Editing a minibinder against purine nucleoside phosphorylase

The starting design is a helical minibinder of 67 residues, modelled against purine nucleoside phosphorylase. Every structure and outcome here is computed, and no binding has been measured.

Target sequence: MKIGIIGGSGLDNPDILENPSDSEMETPYGAPSSCLRNGVIAGRDVVLIARHGLEHTHTPTRVNYRANIWALKQAGCDCILATTACGSLRRRIARGHLVILDQFIDFTRHRSITFHDEFEPHGAVHTPMAEPFDDSLREVLLRSCAECGVEHHARGTVITIEGPRFSTRAESNMFRQWGADVINMSVAPECILANEIGLPYAAVAMSTDYDCWKTDEPPVTWEEILEVFGGNVEKVTKVLITAIKGLEQGCND

Starting binder: SVFERLARFVENFGYSIDELKSDPAIAMQALRNFAFFKFGLSARNFAVSPEELERIIRELEEEMRRR

Computed backbone of the complex, before any changes:
Amino acid sequence: MKIGIIGGSGLDNPDILENPSDSEMETPYGAPSSCLRNGVIAGRDVVLIARHGLEHTHTPTRVNYRANIWALKQAGCDCILATTACGSLRRRIARGHLVILDQFIDFTRHRSITFHDEFEPHGAVHTPMAEPFDDSLREVLLRSCAECGVEHHARGTVITIEGPRFSTRAESNMFRQWGADVINMSVAPECILANEIGLPYAAVAMSTDYDCWKTDEPPVTWEEILEVFGGNVEKVTKVLITAIKGLEQGCND
Amino acid sequence: SVFERLARFVENFGYSIDELKSDPAIAMQALRNFAFFKFGLSARNFAVSPEELERIIRELEEEMRRR
């Protein structure tokens, strides 16, 4: 079994692979965001892609999601574990909490969102999307959060916005009314494309702020950035490593 | 270190140290972008005093000279 990892903001180049080596891959959709970083975690082969590039040079709109997902499939990955930084749209989801996503709302407008943008003469491909995150992967992530002792939420709907601008306050409040729990700029179309190509996909969202609906939140200081957000990366890294150990028994059954 | 990461970020995104020193709005933009891209922080609740901003830019300039 081989596991694809897509590392988002803060986790673009984690130092977690045993015997790391880099490889290049071209796809019909162009180059992936980074070289494929191959290695081992807990006796499992792993392929890591930096969603925004190793030096964070790809904006959310310009990430080549199709190339990234295609490359992981062609590399022989059996599933995908993704990370994403997010803003909280709920008071109960505090900064530093992890959310194991179970739904998304795609509020993007300018991305390549499908592998199936041309139809064959005899039909079309309409991929089911009612349960877009894989339940088995989500269960492993949830057990891993518990084992690591990290505060987490067993489900949550992410709304993905186009960016790069942040929400207006009106938008932030509207997303809360729509039932979104967290907000980011990256899960769509990544999750969509994983489902289309038949790769089980799950994501760990890391809450870093309250977007802009919560008006009684004090500003984040430079010192808090230096001292606090490194700890969030460490939490997600531990959860991923623990989950990969746990997948040894689940994914191939 | 953080300033090594910030220096690399600033260079990769085409900021010059001279414009960061002379324009506080551009300097704040760079820090917000760094916070967002490296730590996922929505920059709306990020604040830096003018004195702290000058200090940060001074340390950044020293780091960039070492590179």
């Amino acid at each position: 079994m081989k596991i694809g990892i897509i590392g988002g903001s803060g986790l673009d180049n984690p130092d977690i692979l045993e015997n790391p080596s880099d490889s290049e891959m071209e796809t019909p959709y162009g180059a992936p965001s980074s070289c494929l970083r191959n290695g081992v975690i807990a006796g499992r082969d792993v392929v890591l892609i930096a969603r925004h590039g190793l030096e964070h040079t790809h904006t959310p709109t310009r990430v080549n999601y199709r190339a990234n997902i295609w490359a992981l499939k062609q590399a022989g990955c059996d599933c995908i574990l993704a990370t994403t930084a997010c803003g909280s749209l709920r008071r109960r989801i505090a900064r530093g909490h992890l959310v194991i996503l179970d739904q998304f709302i795609d509020f993007t407008r300018h991305r390549s969102i499908t592998f199936h943008d041309e139809f064959e003469p005899h039909g079309a491909v309409h991929t089911p999307m009612a349960e877009p995150f894989d339940d088995s992967l989500r269960e492993v992530l949830l057990r891993s959060c518990a084992e690591c002792g990290v505060e987490h939420h067993a489900r949550g709907t992410v709304i993905t916005i186009e960016g790069p601008r942040f929400s207006t306050r009106a938008e932030s409040n509207m997303f809360r009314q729509w039932g979104a729990d967290v907000i980011n700029m990256s899960v769509a179309p990544e999750c969509i494309l994983a489902n289309e190509i038949g790769l089980p996909y799950a994501a760990v969202a890391m809450s870093t702020d309250y977007d802009c609906w919560k008006t009684d939140e004090p500003p984040v200081t430079w010192e808090e950035i230096l001292e606090v957000f490194g700890g969030n990366v460490e939490k997600v890294t531990k959860v991923l490593i623990t989950a990969i150990k746990g997948l040894e028994q689940g994914c191939n059954d | 270190s953080v300033f090594e990461r910030l220096a690399r970020f600033v260079e990769n995104f085409g900021y010059s140290i001279d414009e960061l020193k002379s324009d506080p709005a551009i300097a704040m933009q760079a820090l917000r972008n760094f916070a967002f891209f490296k730590f996922g922080l929505s920059a709306r609740n990020f604040a830096v005093s003018p004195e702290e901003l000058e200090r940060i830019i001074r340390e950044l300039e020293e780091e960039m000279r070492r590179r």

The binder sits mainly on its third helix and the loop that follows. Its L31, F34, F39, L41 and F46 cover a hydrophobic face of a target helix, made of W222, I225 and F229, while its F36 rests on target F166 and M185. The binder backbone hydrogen-bonds to target loops at S9, G10, H56, T208, D209 and V220, and binder R8 and N12 reach target E55. Each mutant is compared with the parent sequence, the best design so far. Residues belong to the binder unless marked as the target's.

1. Under F3Y, N45E and F46Y, interaction with the target is predicted to be disfavoured. In the parent, F3 grazes target W222, N45 makes a backbone hydrogen bond with target V220, and F46 lies against target T221, W222 and I225. The mutant cannot be placed reliably. A hydroxyl at 46 may suit that largely nonpolar patch poorly, but no edit is isolated. The parent stays.

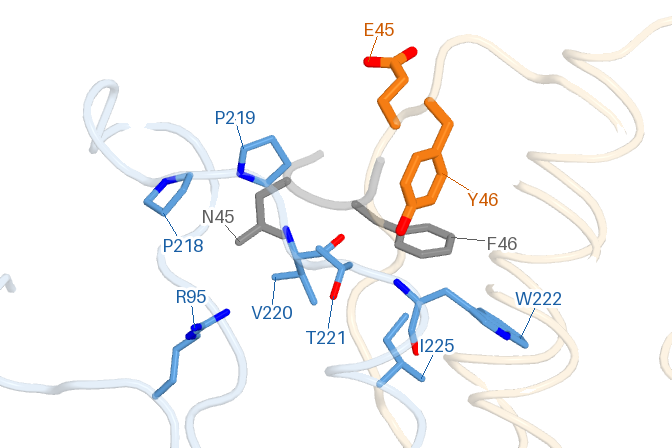
F46Y and N45E are overlaid on the parent's pose near target V220, W222 and I225, with old side chains gray, new ones orange and target residues blue. Each close-up shows one of several predicted models, with close polar atoms joined by dashes; the description keeps to bonds found in a majority of the models.

2. If F37N, S42F and V48Y are introduced, predicted binding weakens. F37 rests on target H56, V48 brushes target W222, and S42 sits against target F166 and D209, its backbone bonded to the latter. No dependable pose emerges for the mutant. A ring at 42 might crowd the loop, though the other edits could equally be responsible. None is kept.

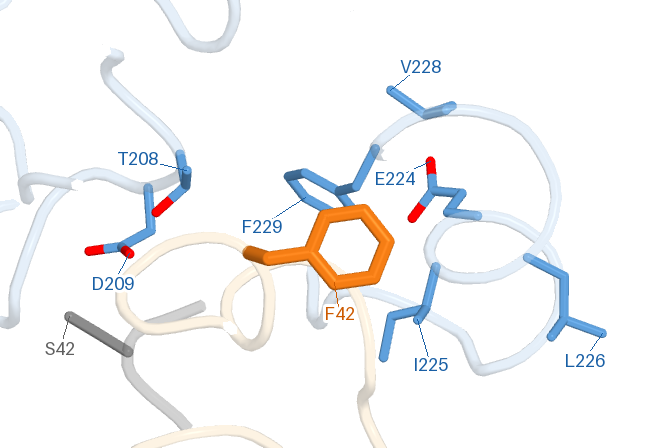
S42F is overlaid on the parent's pose, with target T208, D209 and I225.

3. The F36I, F46P mutant is expected to bind less tightly than the parent. Its position on the target is uncertain. Isoleucine removes the ring that meets target F166 and M185, and proline shortens the side chain facing target W222 and I225 while restricting the backbone. Either could be costly, and both are dropped.

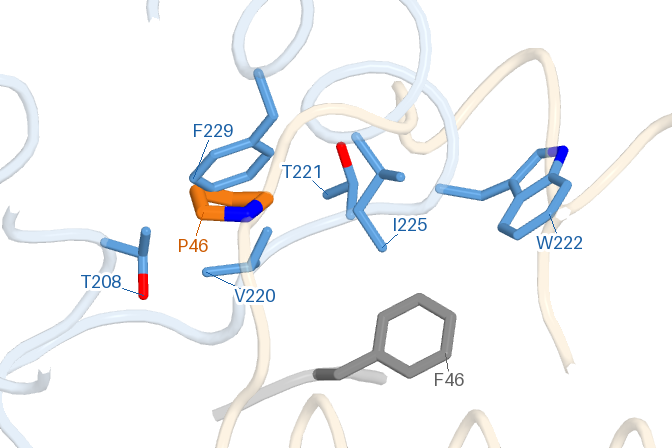
F46P is overlaid on the parent's pose, with target T221, W222 and I225.

4. With A25D, L41M and S42N, affinity is estimated to be higher than the parent's. L41 touches target I225 and F229, whereas the longer, more flexible M41 reaches target T208, I225 and V228. N42 keeps the contacts of serine, and neither residue at 25 engages the target consistently. Elsewhere, R44 gains a hydrogen bond to the backbone of target K214, F37 loses its bond to target S9, and A47 loses its packing against target P219. A better fit for methionine is plausible but not isolated. All three edits enter the parent sequence.

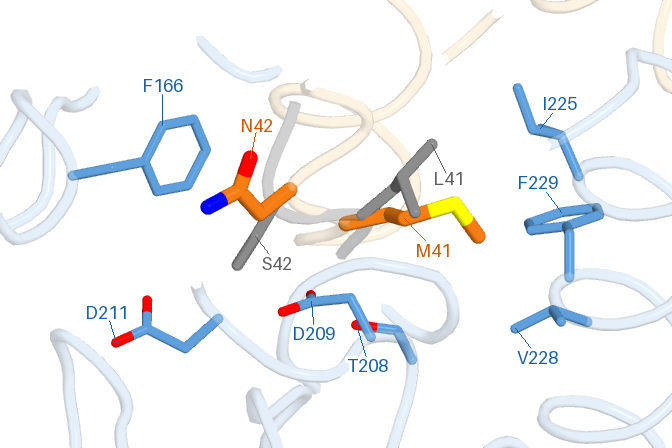
L41M and S42N are shown with target F166, T208, D209, I225 and V228.

5. Under F46L, the modelled interaction is favoured. Leucine meets the same target residues as phenylalanine, T221, W222 and I225. F39 now reaches target L226 and N45 rests on target V220, while V2 loses target F229. A compact aliphatic side chain may let the loop settle more closely while still covering the patch, which neither tyrosine nor proline would do in the same way. F46L is carried forward.

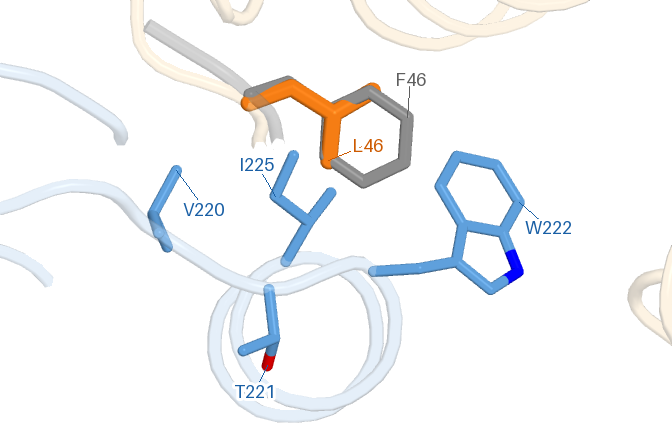
F46L is shown with target V220, T221, W222 and I225.

6. If L31F is introduced, binding is predicted to weaken. Both side chains lie against target W222, and the mutant even adds contacts from L6 to that tryptophan and from N45 to target P219. The contacts do not explain the loss; leucine may simply fit the space better. L31 stays.

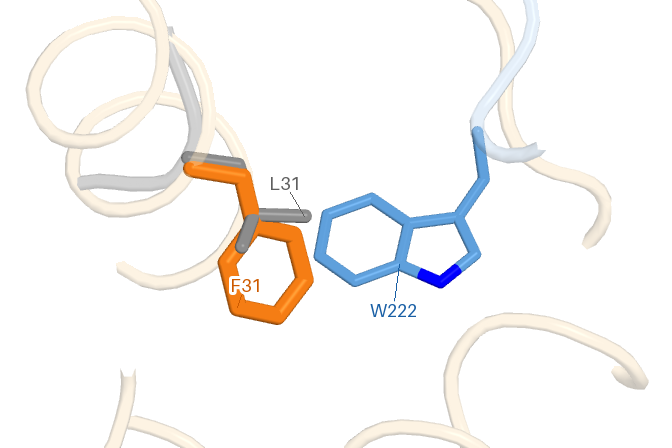
L31F is shown with target W222.

7. The A43L mutant is expected to bind far less tightly than the parent. Alanine only skims target I225, and leucine presses on both target V220 and I225. However, N45 loses its hydrogen bond to the backbone of target P218 and its packing against target V220, and F39 loses target L226. The extra bulk probably displaces the loop, so new hydrophobic contact comes at its neighbours' expense. A43 stays.

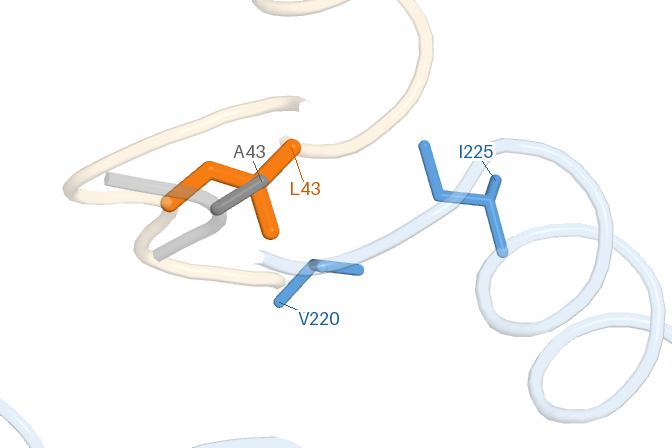
A43L is shown with target V220 and I225.

8. With R5V, K38Q and R44S, estimated affinity is higher than the parent's. V5 keeps the contact with target F229, now with a wholly nonpolar side chain. Q38 keeps the backbone bond to target G10 but leaves target H56. S44 only grazes target F166, giving up arginine's contact with target C212, its hydrogen bonds to target D211 and K214, and its salt bridge to target E217. It also removes a positive charge near target R169, which may offset those losses.

Elsewhere, A35, L46 and A47 gain contact with target I225, V220 and P219 respectively. F39 loses target L226, and the bonds from G40 to target T208 and from N45 to target P218 disappear. The gain cannot be assigned to one edit, and all three are carried forward.

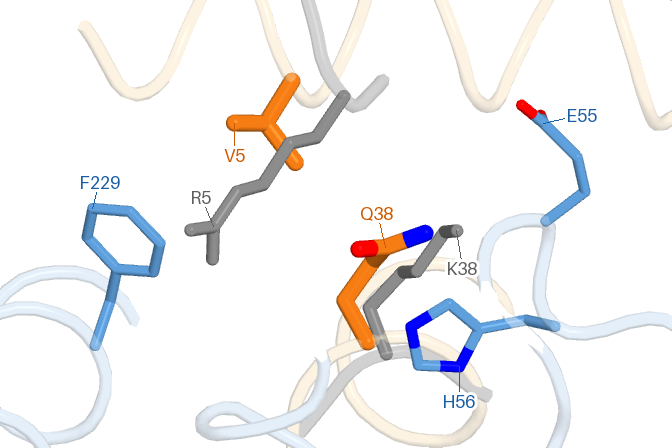
K38Q and R5V are shown with target E55, H56 and F229.

9. Under V2I and A47S, the predicted interaction is essentially unaffected. V2 touches target L226, and I2 extends to target W222 and F229 as well, without evident benefit. S47 keeps alanine's contact with target P219 and its bond to target V220, which runs between backbones and needs no particular side chain. The parent stays.

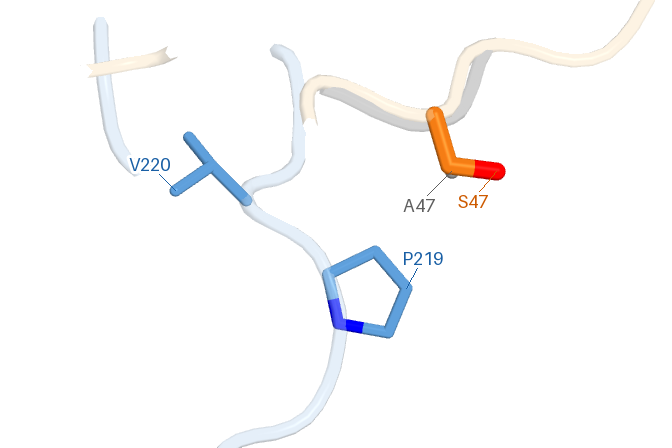
A47S is shown with target P219 and V220.

10. If V2I, S16H and F37V are introduced, modelled binding stays about the same. I2 again spreads over target W222, L226 and F229, and position 16 remains without a lasting target contact. V37 keeps the backbone bond to target H56 and also leans on it, while G40 regains its bond to target T208. A ring at 37 appears dispensable. None of the edits is kept.

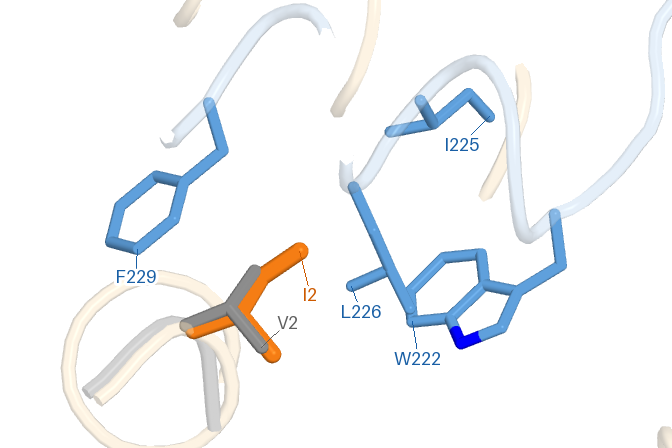
V2I is shown with target W222, L226 and F229.

11. The F37Y, F39L mutant is expected to bind more tightly than the parent. Y37 shows the same backbone bond to target H56 as phenylalanine. L39 keeps target V228 and F229 but lets go of target I225. G40 recovers its bond to target T208, and F34 loses target W222. As at 46, leucine may fit more easily than a ring, although tyrosine could also contribute. Both edits enter the parent sequence.

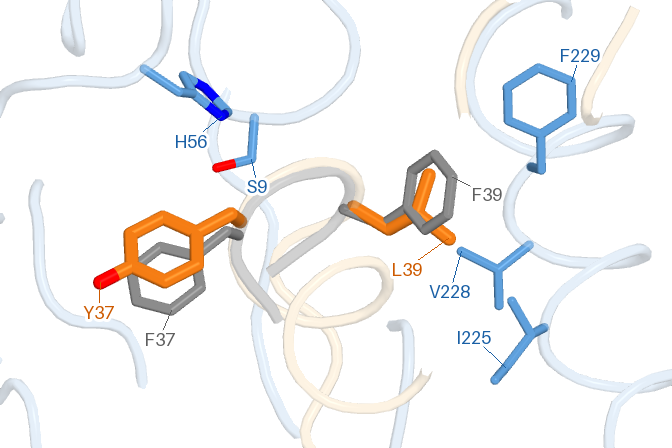
F39L and F37Y are shown with target H56, I225, V228 and F229.

12. With V2A, L39A and S44A, affinity is estimated to be far lower than the parent's. The mutant has no reliable pose. V2 covers target L226 and F229, and L39 covers target V228 and F229, so the alanines strip hydrophobic surface from the same patch. That seems a likelier cause than losing the faint contact of S44 with target F166. The parent stays.

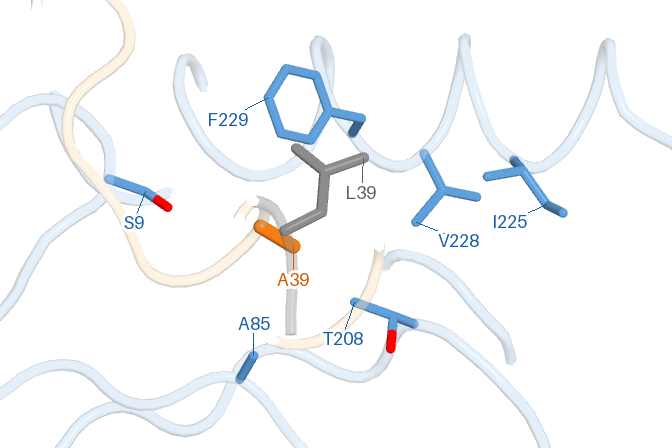
L39A is shown with target I225, V228 and F229.

13. Under N12K, L39K and N42I, interaction is predicted to be strongly disfavoured. The edits replace the asparagine bonded to target E55, put a charge where leucine meets target V228 and F229, and add a branched hydrophobe beside target D209. With no trustworthy pose, the new contacts are unknown. Burying lysine is a plausible penalty among several. None is kept.

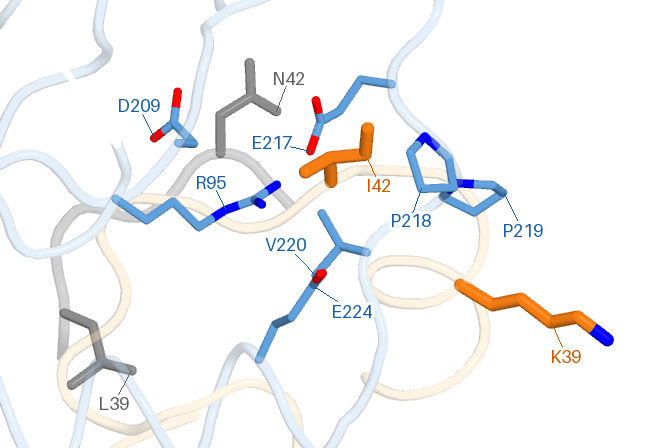
L39K and N42I are overlaid on the parent's pose, with target D209, V220 and E224.

14. If F3I, L31M and A47E are introduced, computed binding weakens. I3 loses the faint touch on target W222, M31 still meets that ring, and E47 keeps its contacts with target P219 and V220. L6 and F34 gain target W222 and R8 forms a salt bridge with target E55, while M41 loses target E224. These shifts offer no clear cause, though this is another setback involving replacement of L31. The parent stays.

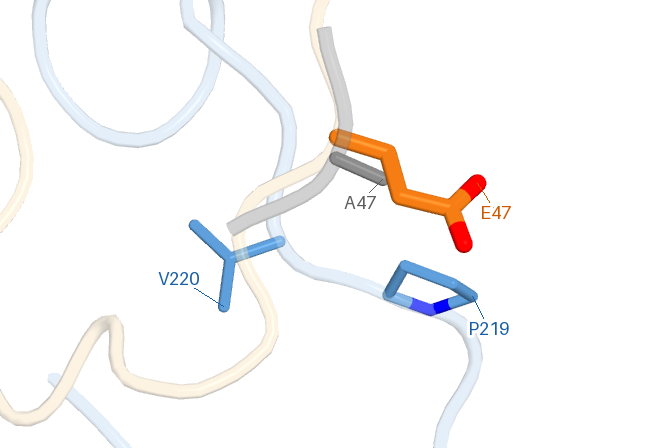
A47E is shown with target P219 and V220.

15. The F34Y mutant is expected to bind far less tightly than the parent. Both rings rest on target I225, so the contacts do not account for the drop. The added hydroxyl may be crowded, or buried without a hydrogen-bond partner. F34 stays.

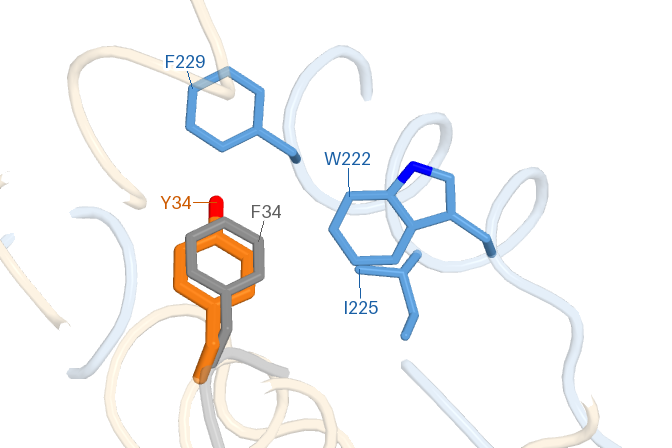
F34Y is shown with target W222, I225 and F229.

16. With S1L, N12R and G40E, estimated affinity is far lower than the parent's. S1 just brushes target F229, N12 bonds to target E55, and the backbone of G40 bonds to target T208. The mutant cannot be positioned with confidence. Glutamate may find no room at 40, or the loop may need glycine's flexibility, but the edits are not separated. None is kept.

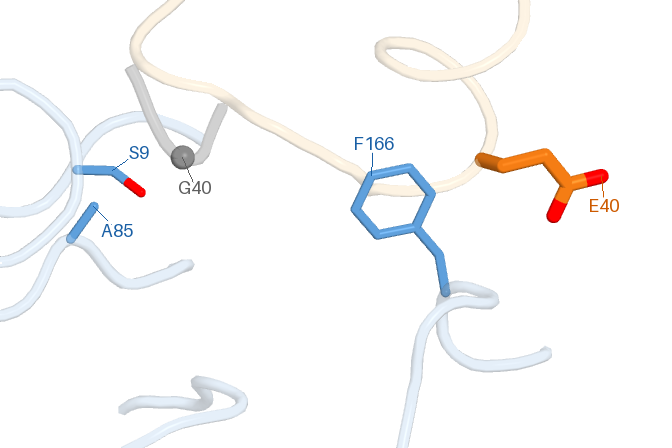
G40E is overlaid on the parent's pose, with target S9, A85 and F166.

The best design is mutant 11, which carries R5V, A25D, F37Y, K38Q, F39L, L41M, S42N, R44S and F46L. It has a confidently modelled interface and is predicted to bind far better than the start.

Final binder: SVFEVLARFVENFGYSIDELKSDPDIAMQALRNFAFYQLGMNASNLAVSPEELERIIRELEEEMRRR

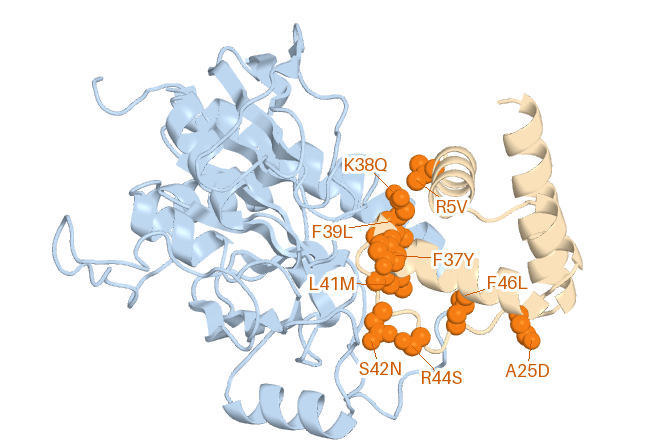
The final complex shows the target in pale blue, the binder in pale orange and side chains that differ from the start as orange spheres.

The predictions favour well-fitted hydrophobic side chains along the target helix from W222 to F229. Leucine at 46 and 31 and phenylalanine at 34 have the clearest support, each from a single edit. L39, M41 and V5 suit the same surface, though they arrive alongside other changes. F36 covers target F166 and M185, and is never replaced on its own.

The target's loops are held largely through the binder backbone, from 37 to target H56, 38 to target G10, 40 to target T208, 42 to target D209 and 47 to target V220. The predictions favour keeping alanine at 43 and, less certainly, glycine at 40, a small polar residue at 42 and asparagine at 12 opposite target E55. Positions 2, 37 and 47 tolerate some variation, and the salt bridge from 44 appears dispensable.

The changes to avoid are bulk at 43, a hydroxyl at 34 and a ring at 31, and probably alanine or lysine at 39. On this target, added contacts alone do not raise predicted affinity, and the fit of each side chain seems to matter more than its size.